# A helical minibinder against a bacterial CBS-domain regulator

The starting design was an 82-residue helical minibinder, modelled against a putative bacterial transcriptional regulator with C-terminal CBS domains, possibly represented here by a single domain.

Target sequence: MSIAFEKLKARLLANPKVKAEYDALAPEFEIAAELLRARLRAGLSQAELAARMGTSQSTIARLENGQTLPSTKTLLRFAEATGSKMHVRLSAA

Starting binder: MSWEEVKELAKEIYEFLKKIDPEEAENLDEIFDKGPEGPDPEESKRRGIVYGLAYLGIVLEYKDPEVADLMFELLEKFAKDV

Folding the sequences together gives this model.
Amino acid sequence: MSIAFEKLKARLLANPKVKAEYDALAPEFEIAAELLRARLRAGLSQAELAARMGTSQSTIARLENGQTLPSTKTLLRFAEATGSKMHVRLSAA
Amino acid sequence: MSWEEVKELAKEIYEFLKKIDPEEAENLDEIFDKGPEGPDPEESKRRGIVYGLAYLGIVLEYKDPEVADLMFELLEKFAKDV
């Protein structure tokens, strides 16, 4: 991530309404962000990943934008299809 | 930065990304248009823009840093004035 992008992001988050919306989405982003990173690391399009998983591109899109919370089975299939390894931890707050 | 300015920035980001990764640009455009449902259409649009920016940040982690720098130079001019 370049320095210029971080400056742009910080400027956008200086708007209280934008920051509030960003913060409200943060927990959902953790799973979605990891899924997106796995696909991009594998060099796959959403359509290619969907084909590997036997599902639709729109299903992948919803998982990656946080609209659908994946089941553990879906996470395992996503990991296998992207050459990733799944580790799950629940940490004290 | 007003929400109208953020909408204009989103259009510029889409056009720029379209040149370097058309498939991810289409994914981003759908997020901007059909992002997470909010209590009304205007909030849904704002949520789409916020999530689209997060999506963009992650995609750019995997792009050529030189191309990313060109993109950020374009975006900086739109974010500069509030």

The binder's helix 4 lay across the target's Tyr22, Leu25, Phe29 and Leu36, with salt bridges to Glu21 and Arg37 at either end. Helix 5 covered the target's Ala4, Phe5 and Leu8, while helix 3 reached its Arg39, Gln46 and Asn65. All structures and binding outcomes here came from computation, and none was measured.

Each mutant was built on, and compared with, the best design so far, called the template. Replacements are always in the binder, and contacts are described from binder residue to target residue.

## A54Y and F72V

In helix 4, Ala54 touched the target's Phe29; in helix 5, Phe72 covered its Ala4, Phe5 and Leu8. With both replaced, computed binding went up, and this mutant became the template.

The binder shifted. Tyr54 spread over the target's Tyr22, Ala26 and Phe29 and hydrogen-bonded to the Tyr22 backbone, while Val72 kept Ala4 and Phe5. The larger ring plausibly filled space that alanine left empty, though neither replacement was tested alone.

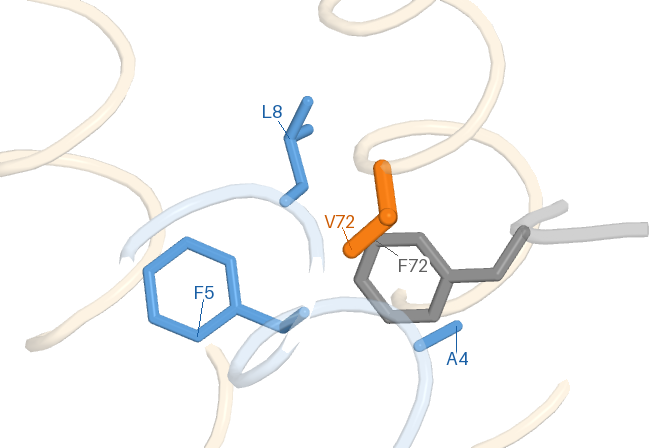
F72V by target Ala4, Phe5 and Leu8, with the old binder laid onto the new pose; close-ups show old side chains gray, new ones orange and target residues blue. Throughout, dashed lines are the polar contacts of just the one model drawn; the text counts only contacts that most of the models share.

## R47W, I49M and A79Q

Arg47 formed a salt bridge with the target's Glu21, and Ile49 and Ala79 both rested on its Leu12. The predicted effect was negative, so the template stayed.

In a shifted pose, Trp47 lay on Leu25, Met49 had no consistent partner, and Gln79 moved to Arg11. Giving up both the charge pair and the packing around the target's Leu12 probably cost more than was gained.

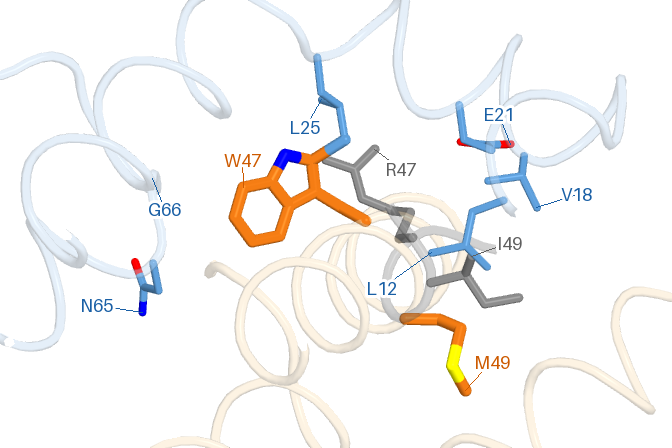
R47W and I49M with target Leu12, Val18, Glu21, Leu25, Asn65 and Gly66.

## P36I, V50I and Y54V

The loop residue Pro36 had no regular partner. Val50 touched the target's Glu21, Tyr22 and Leu25, and Tyr54 its Tyr22, Ala26 and Phe29. Computed binding was essentially unchanged, and the template was kept.

The binder resettled with Ile36 on Phe29, Ile50 on Val18 and Tyr22, and Val54 on Phe5. New hydrophobic contacts may have offset the loss of the tyrosine.

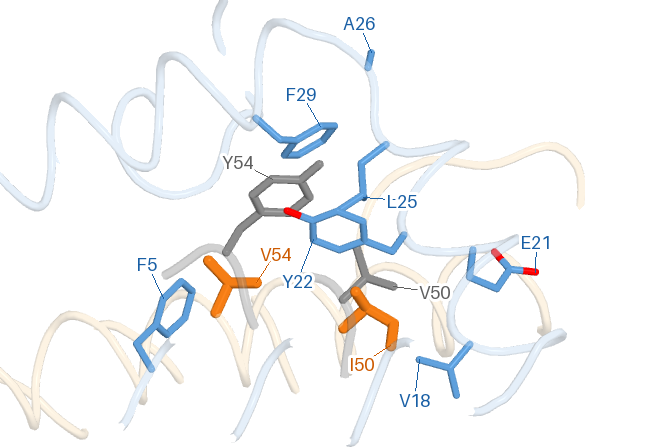
V50I and Y54V with target Phe5, Val18, Glu21, Tyr22, Leu25, Ala26 and Phe29.

## R46H and V82A

Arg46 lay along the target's Lys17 and Val18 and paired with Glu21. The terminal Val82 touched its Leu12 and Asn15, with a backbone hydrogen bond to Arg11. The modelled interface deteriorated sharply, and the mutant was dropped.

No reliable pose emerged. Histidine is shorter than arginine and mostly neutral, so a lost salt bridge is one possible cause, alongside reduced packing at the binder's tail.

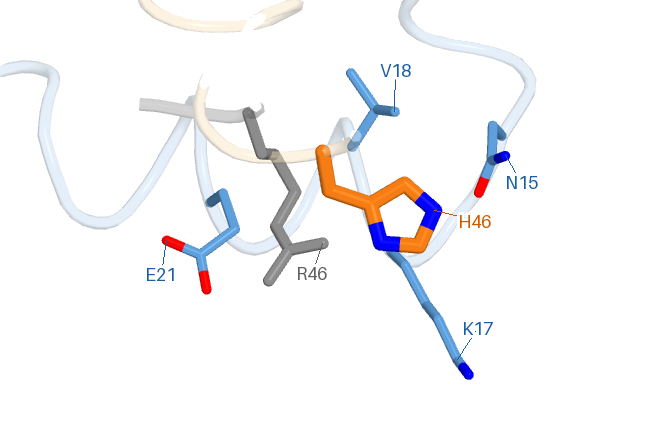
R46H beside target Asn15, Lys17, Val18 and Glu21.

## N27K, I31E and L60F

In helix 3, Asn27 hydrogen-bonded to the target's Gln46 and Ile31 leaned on Asn65; in helix 4, Leu60 met Phe5. These replacements were expected to hurt badly and were not kept.

The binder could not be placed with confidence. New charges in helix 3 or a crowding ring at position 60 could each have been responsible.

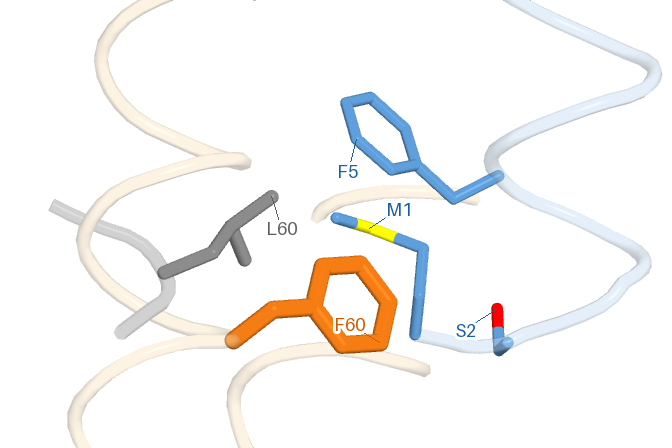
L60F near target Met1, Ser2 and Phe5.

## E23I and I31S

Glu23 sat against the target's Ser45 and Gln46, hydrogen-bonding to the latter's backbone, and Ile31 touched Asn65. Computed binding went down steeply, leaving the template in place.

There was no dependable pose to inspect. Isoleucine cannot make a side-chain hydrogen bond and serine offers little packing surface, so helix 3 may have lost its hold at both ends.

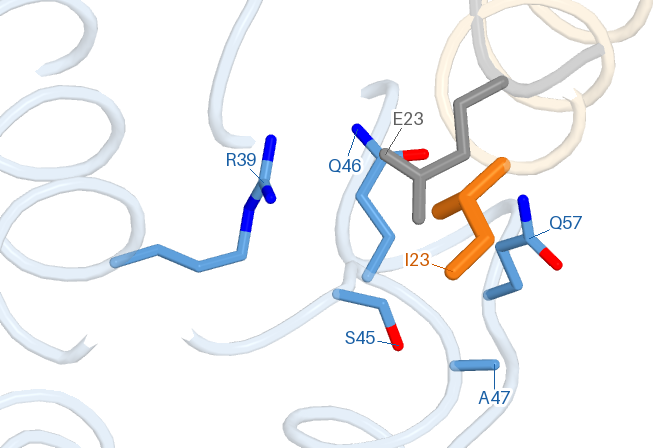
E23I, with the mutant laid onto the earlier pose, near target Arg39, Ser45, Gln46, Ala47 and Gln57.

## L56M, E76D and V82S

Leu56 touched the target's Phe5, Glu76 lay on Leu8 and paired with Arg11, and Val82 contacted Arg11, Leu12 and Asn15. The predicted effect was about neutral, and the template remained.

Met56 and Ser82 made no lasting contact, and Asp76 only grazed Arg11. The binder shifted and its Glu24 paired with the target's Arg39, perhaps compensating. That Val82 could be lost here made R46H the likelier culprit in the R46H/V82A mutant.

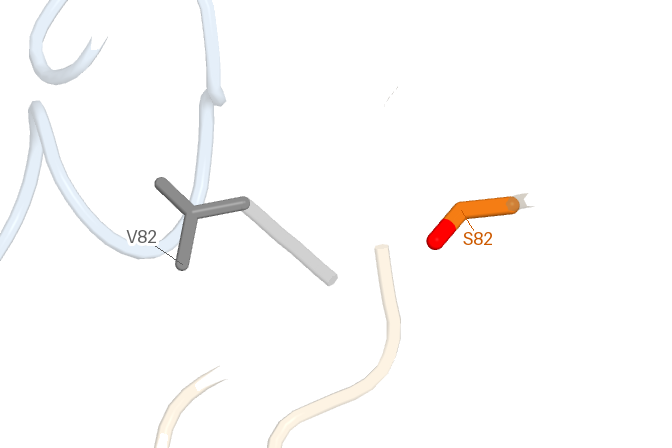
V82S, with the old binder laid onto the new pose and no target residue close enough to draw.

## I49M, Y62D and A79W

Ile49 and Ala79 shared the target's Leu12, while Tyr62, at the end of helix 4, covered Arg37 and Leu40. The modelled interaction got weaker, and the mutant was set aside.

After a shift, Met49 again lacked a steady partner, Trp79 lay on Leu8 and Arg11, and Asp62 retained only Leu40. Despite its charge, the aspartate did not pair with the target's Arg37, suggesting that tyrosine's broad surface suited this spot better.

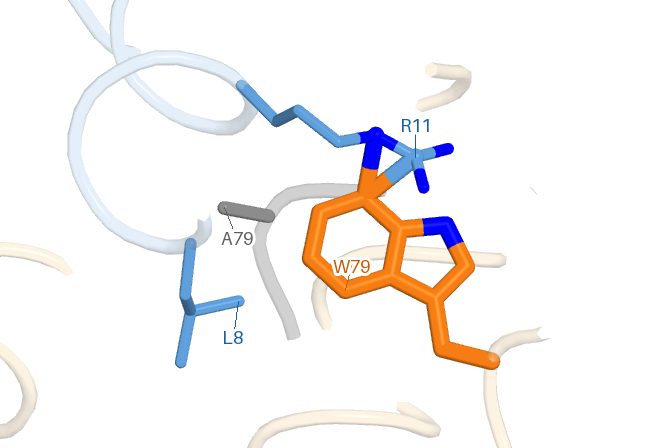
A79W by target Leu8 and Arg11, with the old binder laid onto the new pose.

## Y62D and V72K

Tyr62 lay on the target's Arg37 and Leu40, and Val72 on its Ala4 and Phe5. Here the predicted effect was strongly negative, and the template stood.

The pose became uncertain. Since the previous mutant had docked with Asp62, suspicion fell on Lys72, which would bring a charge onto a nonpolar patch.

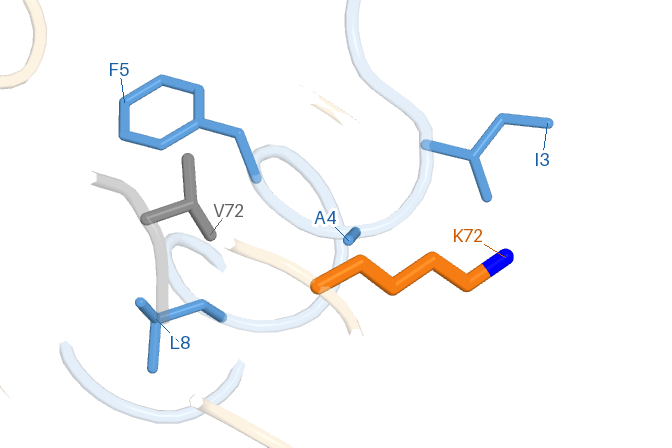
V72K, with the mutant laid onto the earlier pose, near target Ile3, Ala4, Phe5 and Leu8.

## I58A, Y62D and V72K

The same pair was combined with a replacement of Ile58, which packed against the target's Ala33 and Leu36. Computed binding again fell far below that of the template, which was retained.

No convincing pose was found. Alanine would remove hydrophobic bulk, but the other two replacements had already done comparable damage, so its share could not be judged.

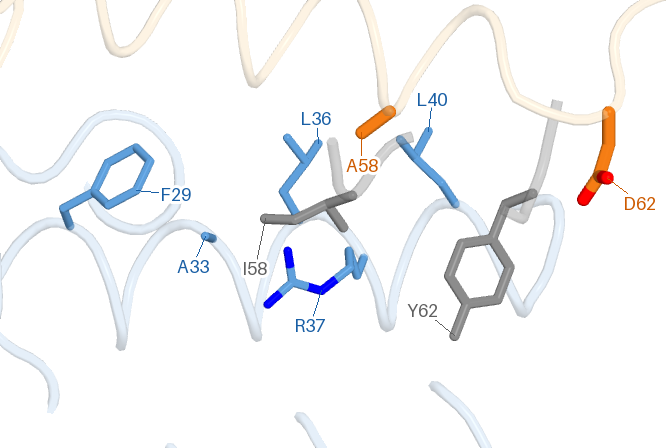
I58A and Y62D with target Phe29, Ala33, Leu36, Arg37 and Leu40.

## A10N, N27E and Y55R

Ala10 had no settled target contact, Asn27 hydrogen-bonded to the target's Gln46, and Tyr55 rested on its Asn65. The modelled interface improved greatly, making this the new template.

Glu27 now hydrogen-bonded to Asn65, Arg55 packed on Leu36, and Asn10 stayed uninvolved. The binder's Leu60 also reached Ser2, and Ala79 gained a backbone hydrogen bond to Arg11. Arginine's aliphatic stem can cover a leucine, but Arg55 also sat near the target's like-charged Arg39, and the contacts did not fully explain so large a gain.

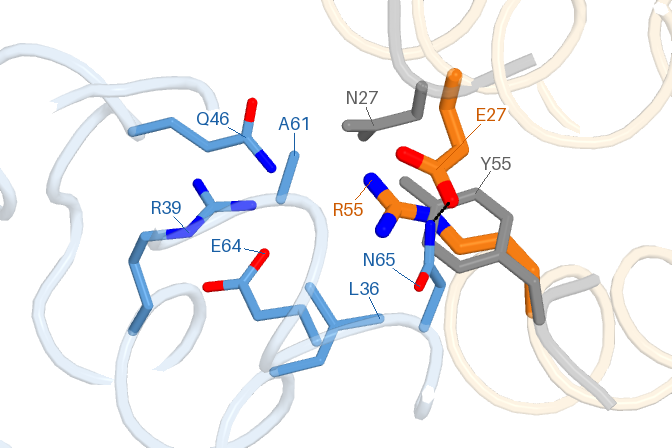
Y55R and N27E with target Leu36, Arg39, Gln46, Ala61, Glu64 and Asn65.

## Y54W, E61V and Y62Q

Tyr54 packed on the target's Tyr22 and Phe29 and hydrogen-bonded to the Tyr22 backbone. Glu61 paired with Arg37, and Tyr62 covered Arg37, Leu40 and Arg41. The modelled interaction got much weaker, and nothing was carried forward.

No trustworthy pose remained. Valine could not keep the salt bridge, glutamine offered less surface, and tryptophan may have crowded the centre.

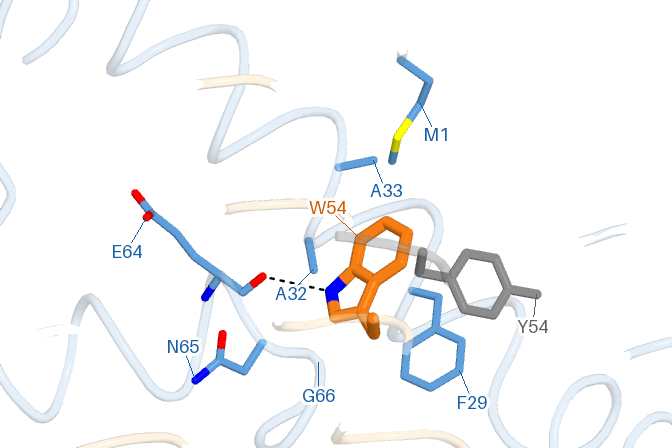
Y54W among target Met1, Phe29, Ala32, Ala33, Glu64, Asn65 and Gly66.

## R55Y, V72F and A79L

This mutant restored two starting residues and enlarged position 79. Arg55 had touched the target's Leu36, Val72 its Ala4 and Phe5, and Ala79 its Arg11 and Leu12. The combination was expected to hurt severely and was discarded.

The model gave no firm placement. Both helix 5 replacements added bulk, which may have prevented close approach to the target's first helix.

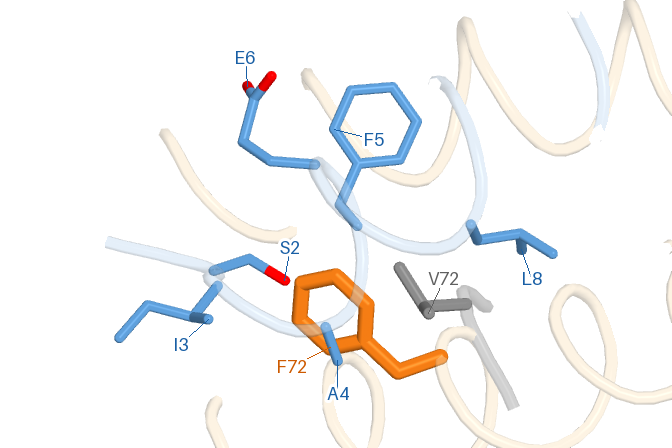
V72F, with the mutant laid onto the earlier pose, near target Ser2, Ile3, Ala4, Phe5, Glu6 and Leu8.

## Y54V and R55Y

Tyr54 sat on the target's Tyr22 and Phe29, next to Arg55 on Leu36. Computed binding went down, so the template was unchanged.

Val54 and Tyr55 kept those packing partners, but the hydrogen bond to Tyr22 disappeared, as did the binder's Glu23 salt bridge to the target's Arg39. As Y54V had been tolerated in an earlier combination, losing Arg55 may have mattered more. The pose survived with Tyr55, which also pointed to helix 5 as the previous mutant's main problem.

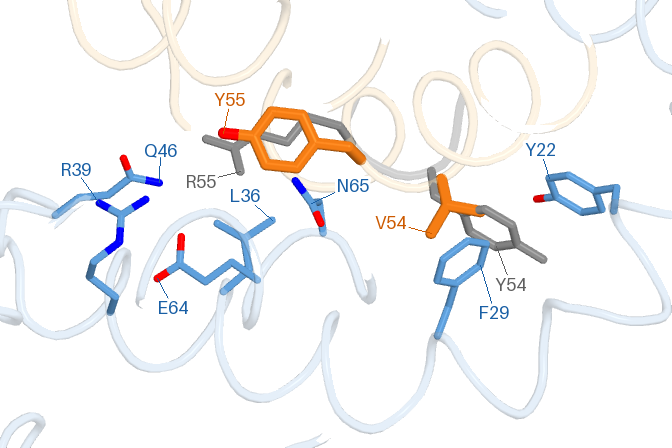
Y54V and R55Y with target Tyr22, Phe29, Leu36, Arg39, Gln46, Glu64 and Asn65.

## E30R, P36F and Y51A

Glu30 only brushed the target's Arg62, Asn65 and Gln67, Pro36 skimmed Gln67, and Tyr51 lay on Leu25 and Phe29. The predicted effect was positive, and this mutant took over as the template.

Arg30 packed on Ser58 and Ala61, Phe36 on Phe29 and Gln67, and Ala51 still touched Phe29. The binder's Gly35 gained a backbone hydrogen bond to Gln67, while Tyr54 lost its bond to Tyr22. Shrinking position 51 may have made room for the loop's new ring, although the replacements were not separated.

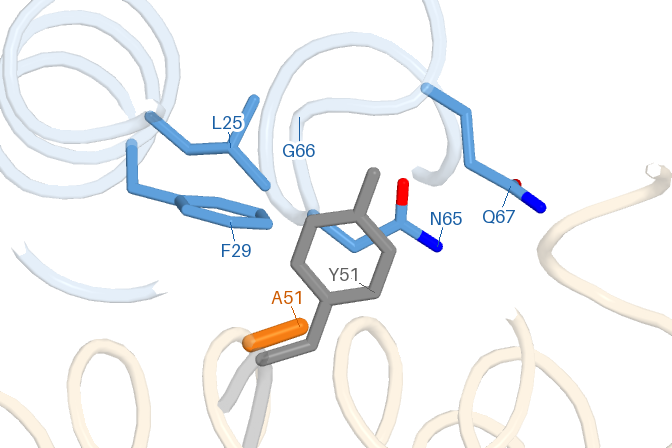
Y51A with target Leu25, Phe29, Asn65, Gly66 and Gln67.

## I58A, P65I and E76K

Ile58 sat among the target's Ala33, Leu36 and Arg37, Pro65 had no stable partner, and Glu76 touched Leu8. The modelled interface deteriorated drastically, and the template was kept.

No credible pose resulted. Alanine may have left a cavity, Lys76 could have repelled the target's Arg11, and removing the proline might have disturbed helix 5.

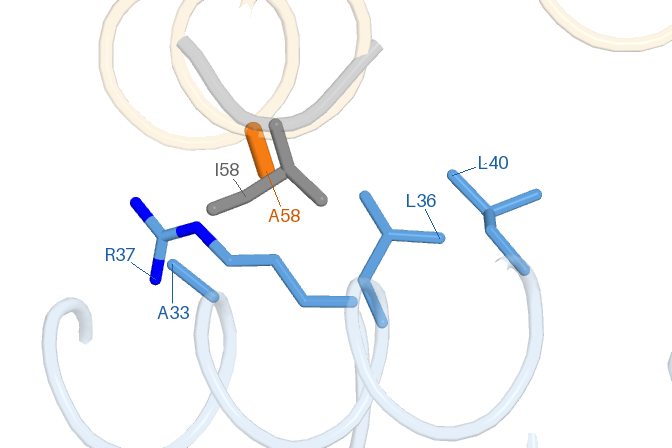
I58A facing target Ala33, Leu36, Arg37 and Leu40.

## E26H, E43K and R47H

Glu26 made glancing contact with the target's Gln57, Glu43 sat near the like-charged Glu21, and Arg47 lay along Glu21 and Leu25. Computed binding dropped a long way, and these replacements were abandoned.

Lys43 did form a salt bridge with Glu21, but His47 kept only Leu25 and His26 had no steady contact. The Gly35 bond to Gln67 and the Lys63 contact with Leu40 also went. These modest changes did not readily account for the size of the drop.

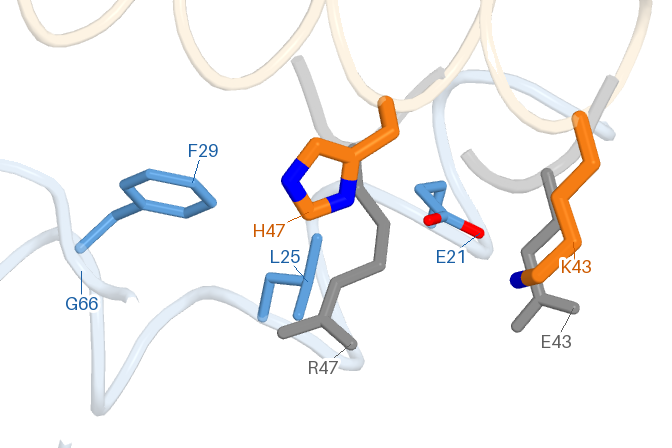
R47H and E43K with target Glu21, Leu25, Phe29 and Gly66.

## A51K and E61D

Ala51 touched the target's Phe29, and Glu61 paired with its Arg37. Together the replacements were expected to hurt, and the template held.

Lys51 still met Phe29, but the binder's Phe36 came off that ring and Gly35 lost Gln67, consistent with the longer side chain displacing the loop. Asp61 lost the salt bridge, probably for lack of reach.

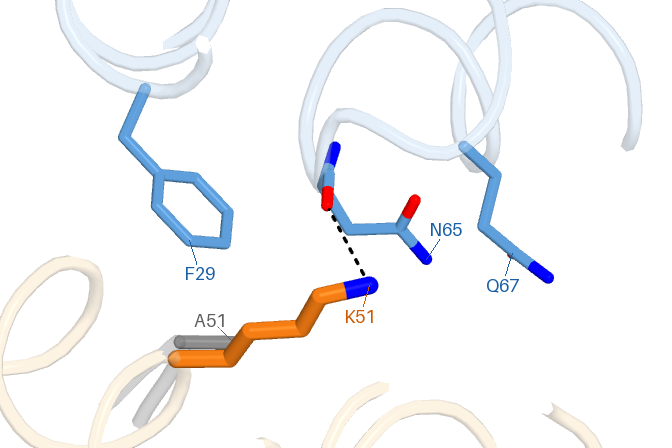
A51K beside target Phe29, Asn65 and Gln67.

## E23L and V50R

Glu23 paired with the target's Arg39 and lay against Gln46, near Glu64. Val50 nestled among its Glu21, Tyr22 and Phe29. The modelled interaction became far weaker, and the mutant was not adopted.

Its placement was unreliable. Leucine would remove a charge pair, while arginine would push a long, charged side chain into a largely aromatic site.

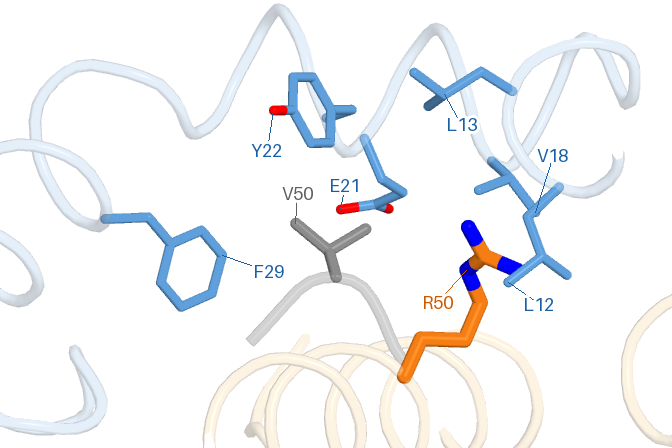
V50R, with the mutant laid onto the earlier pose, near target Leu12, Leu13, Val18, Glu21, Tyr22 and Phe29.

## The design with A10N, N27E, E30R, P36F, Y51A, A54Y, Y55R and F72V

The best design overall was the template produced by E30R, P36F and Y51A. Its computed binding was far above that of the start, and its interface was confidently predicted.

Final binder: MSWEEVKELNKEIYEFLKKIDPEEAEELDRIFDKGFEGPDPEESKRRGIVAGLYRLGIVLEYKDPEVADLMVELLEKFAKDV

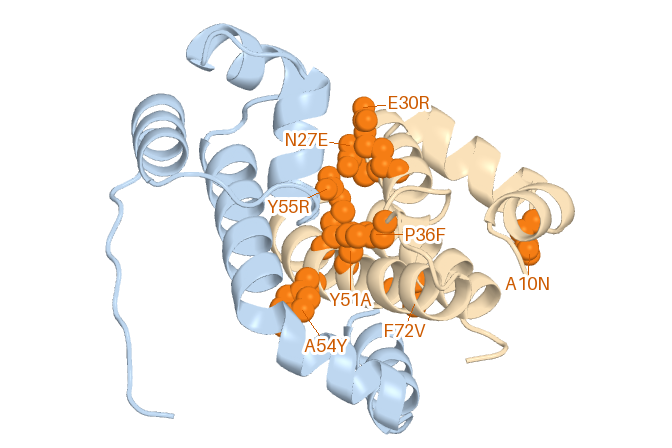
The whole final complex, with the target pale blue, the binder pale orange and side chains differing from the start as orange spheres.

Since replacements always came in groups, preferences at single positions remained inferences. The predictions favored a hydrophobic centre on helix 4: Ile49, Val50, Leu53 and Tyr54 against the target's Leu12, Tyr22 and Phe29, with a small residue at 51 and an aromatic one at loop position 36. Further along, they favored Arg55 and Ile58 on the target's Leu36, full-length Glu61 reaching Arg37, and Tyr62 over Leu40.

At the edges, the favored binder kept long arginines at 46 and 47 near the target's Val18 and Glu21. Its helix 3 offered Glu23 to Arg39, Glu27 to Gln46, Arg30 to Ser58 and Ala61, and Ile31 to Asn65. On helix 5, compact Val72 and Ala79 suited the target's Phe5 and Leu12.

The predictions argued against charged side chains at binder positions 50, 51 and 72, extra bulk at 72 and 79, histidine at 46 or 47, nonpolar residues at 23, and shortening 58, 61 or 62.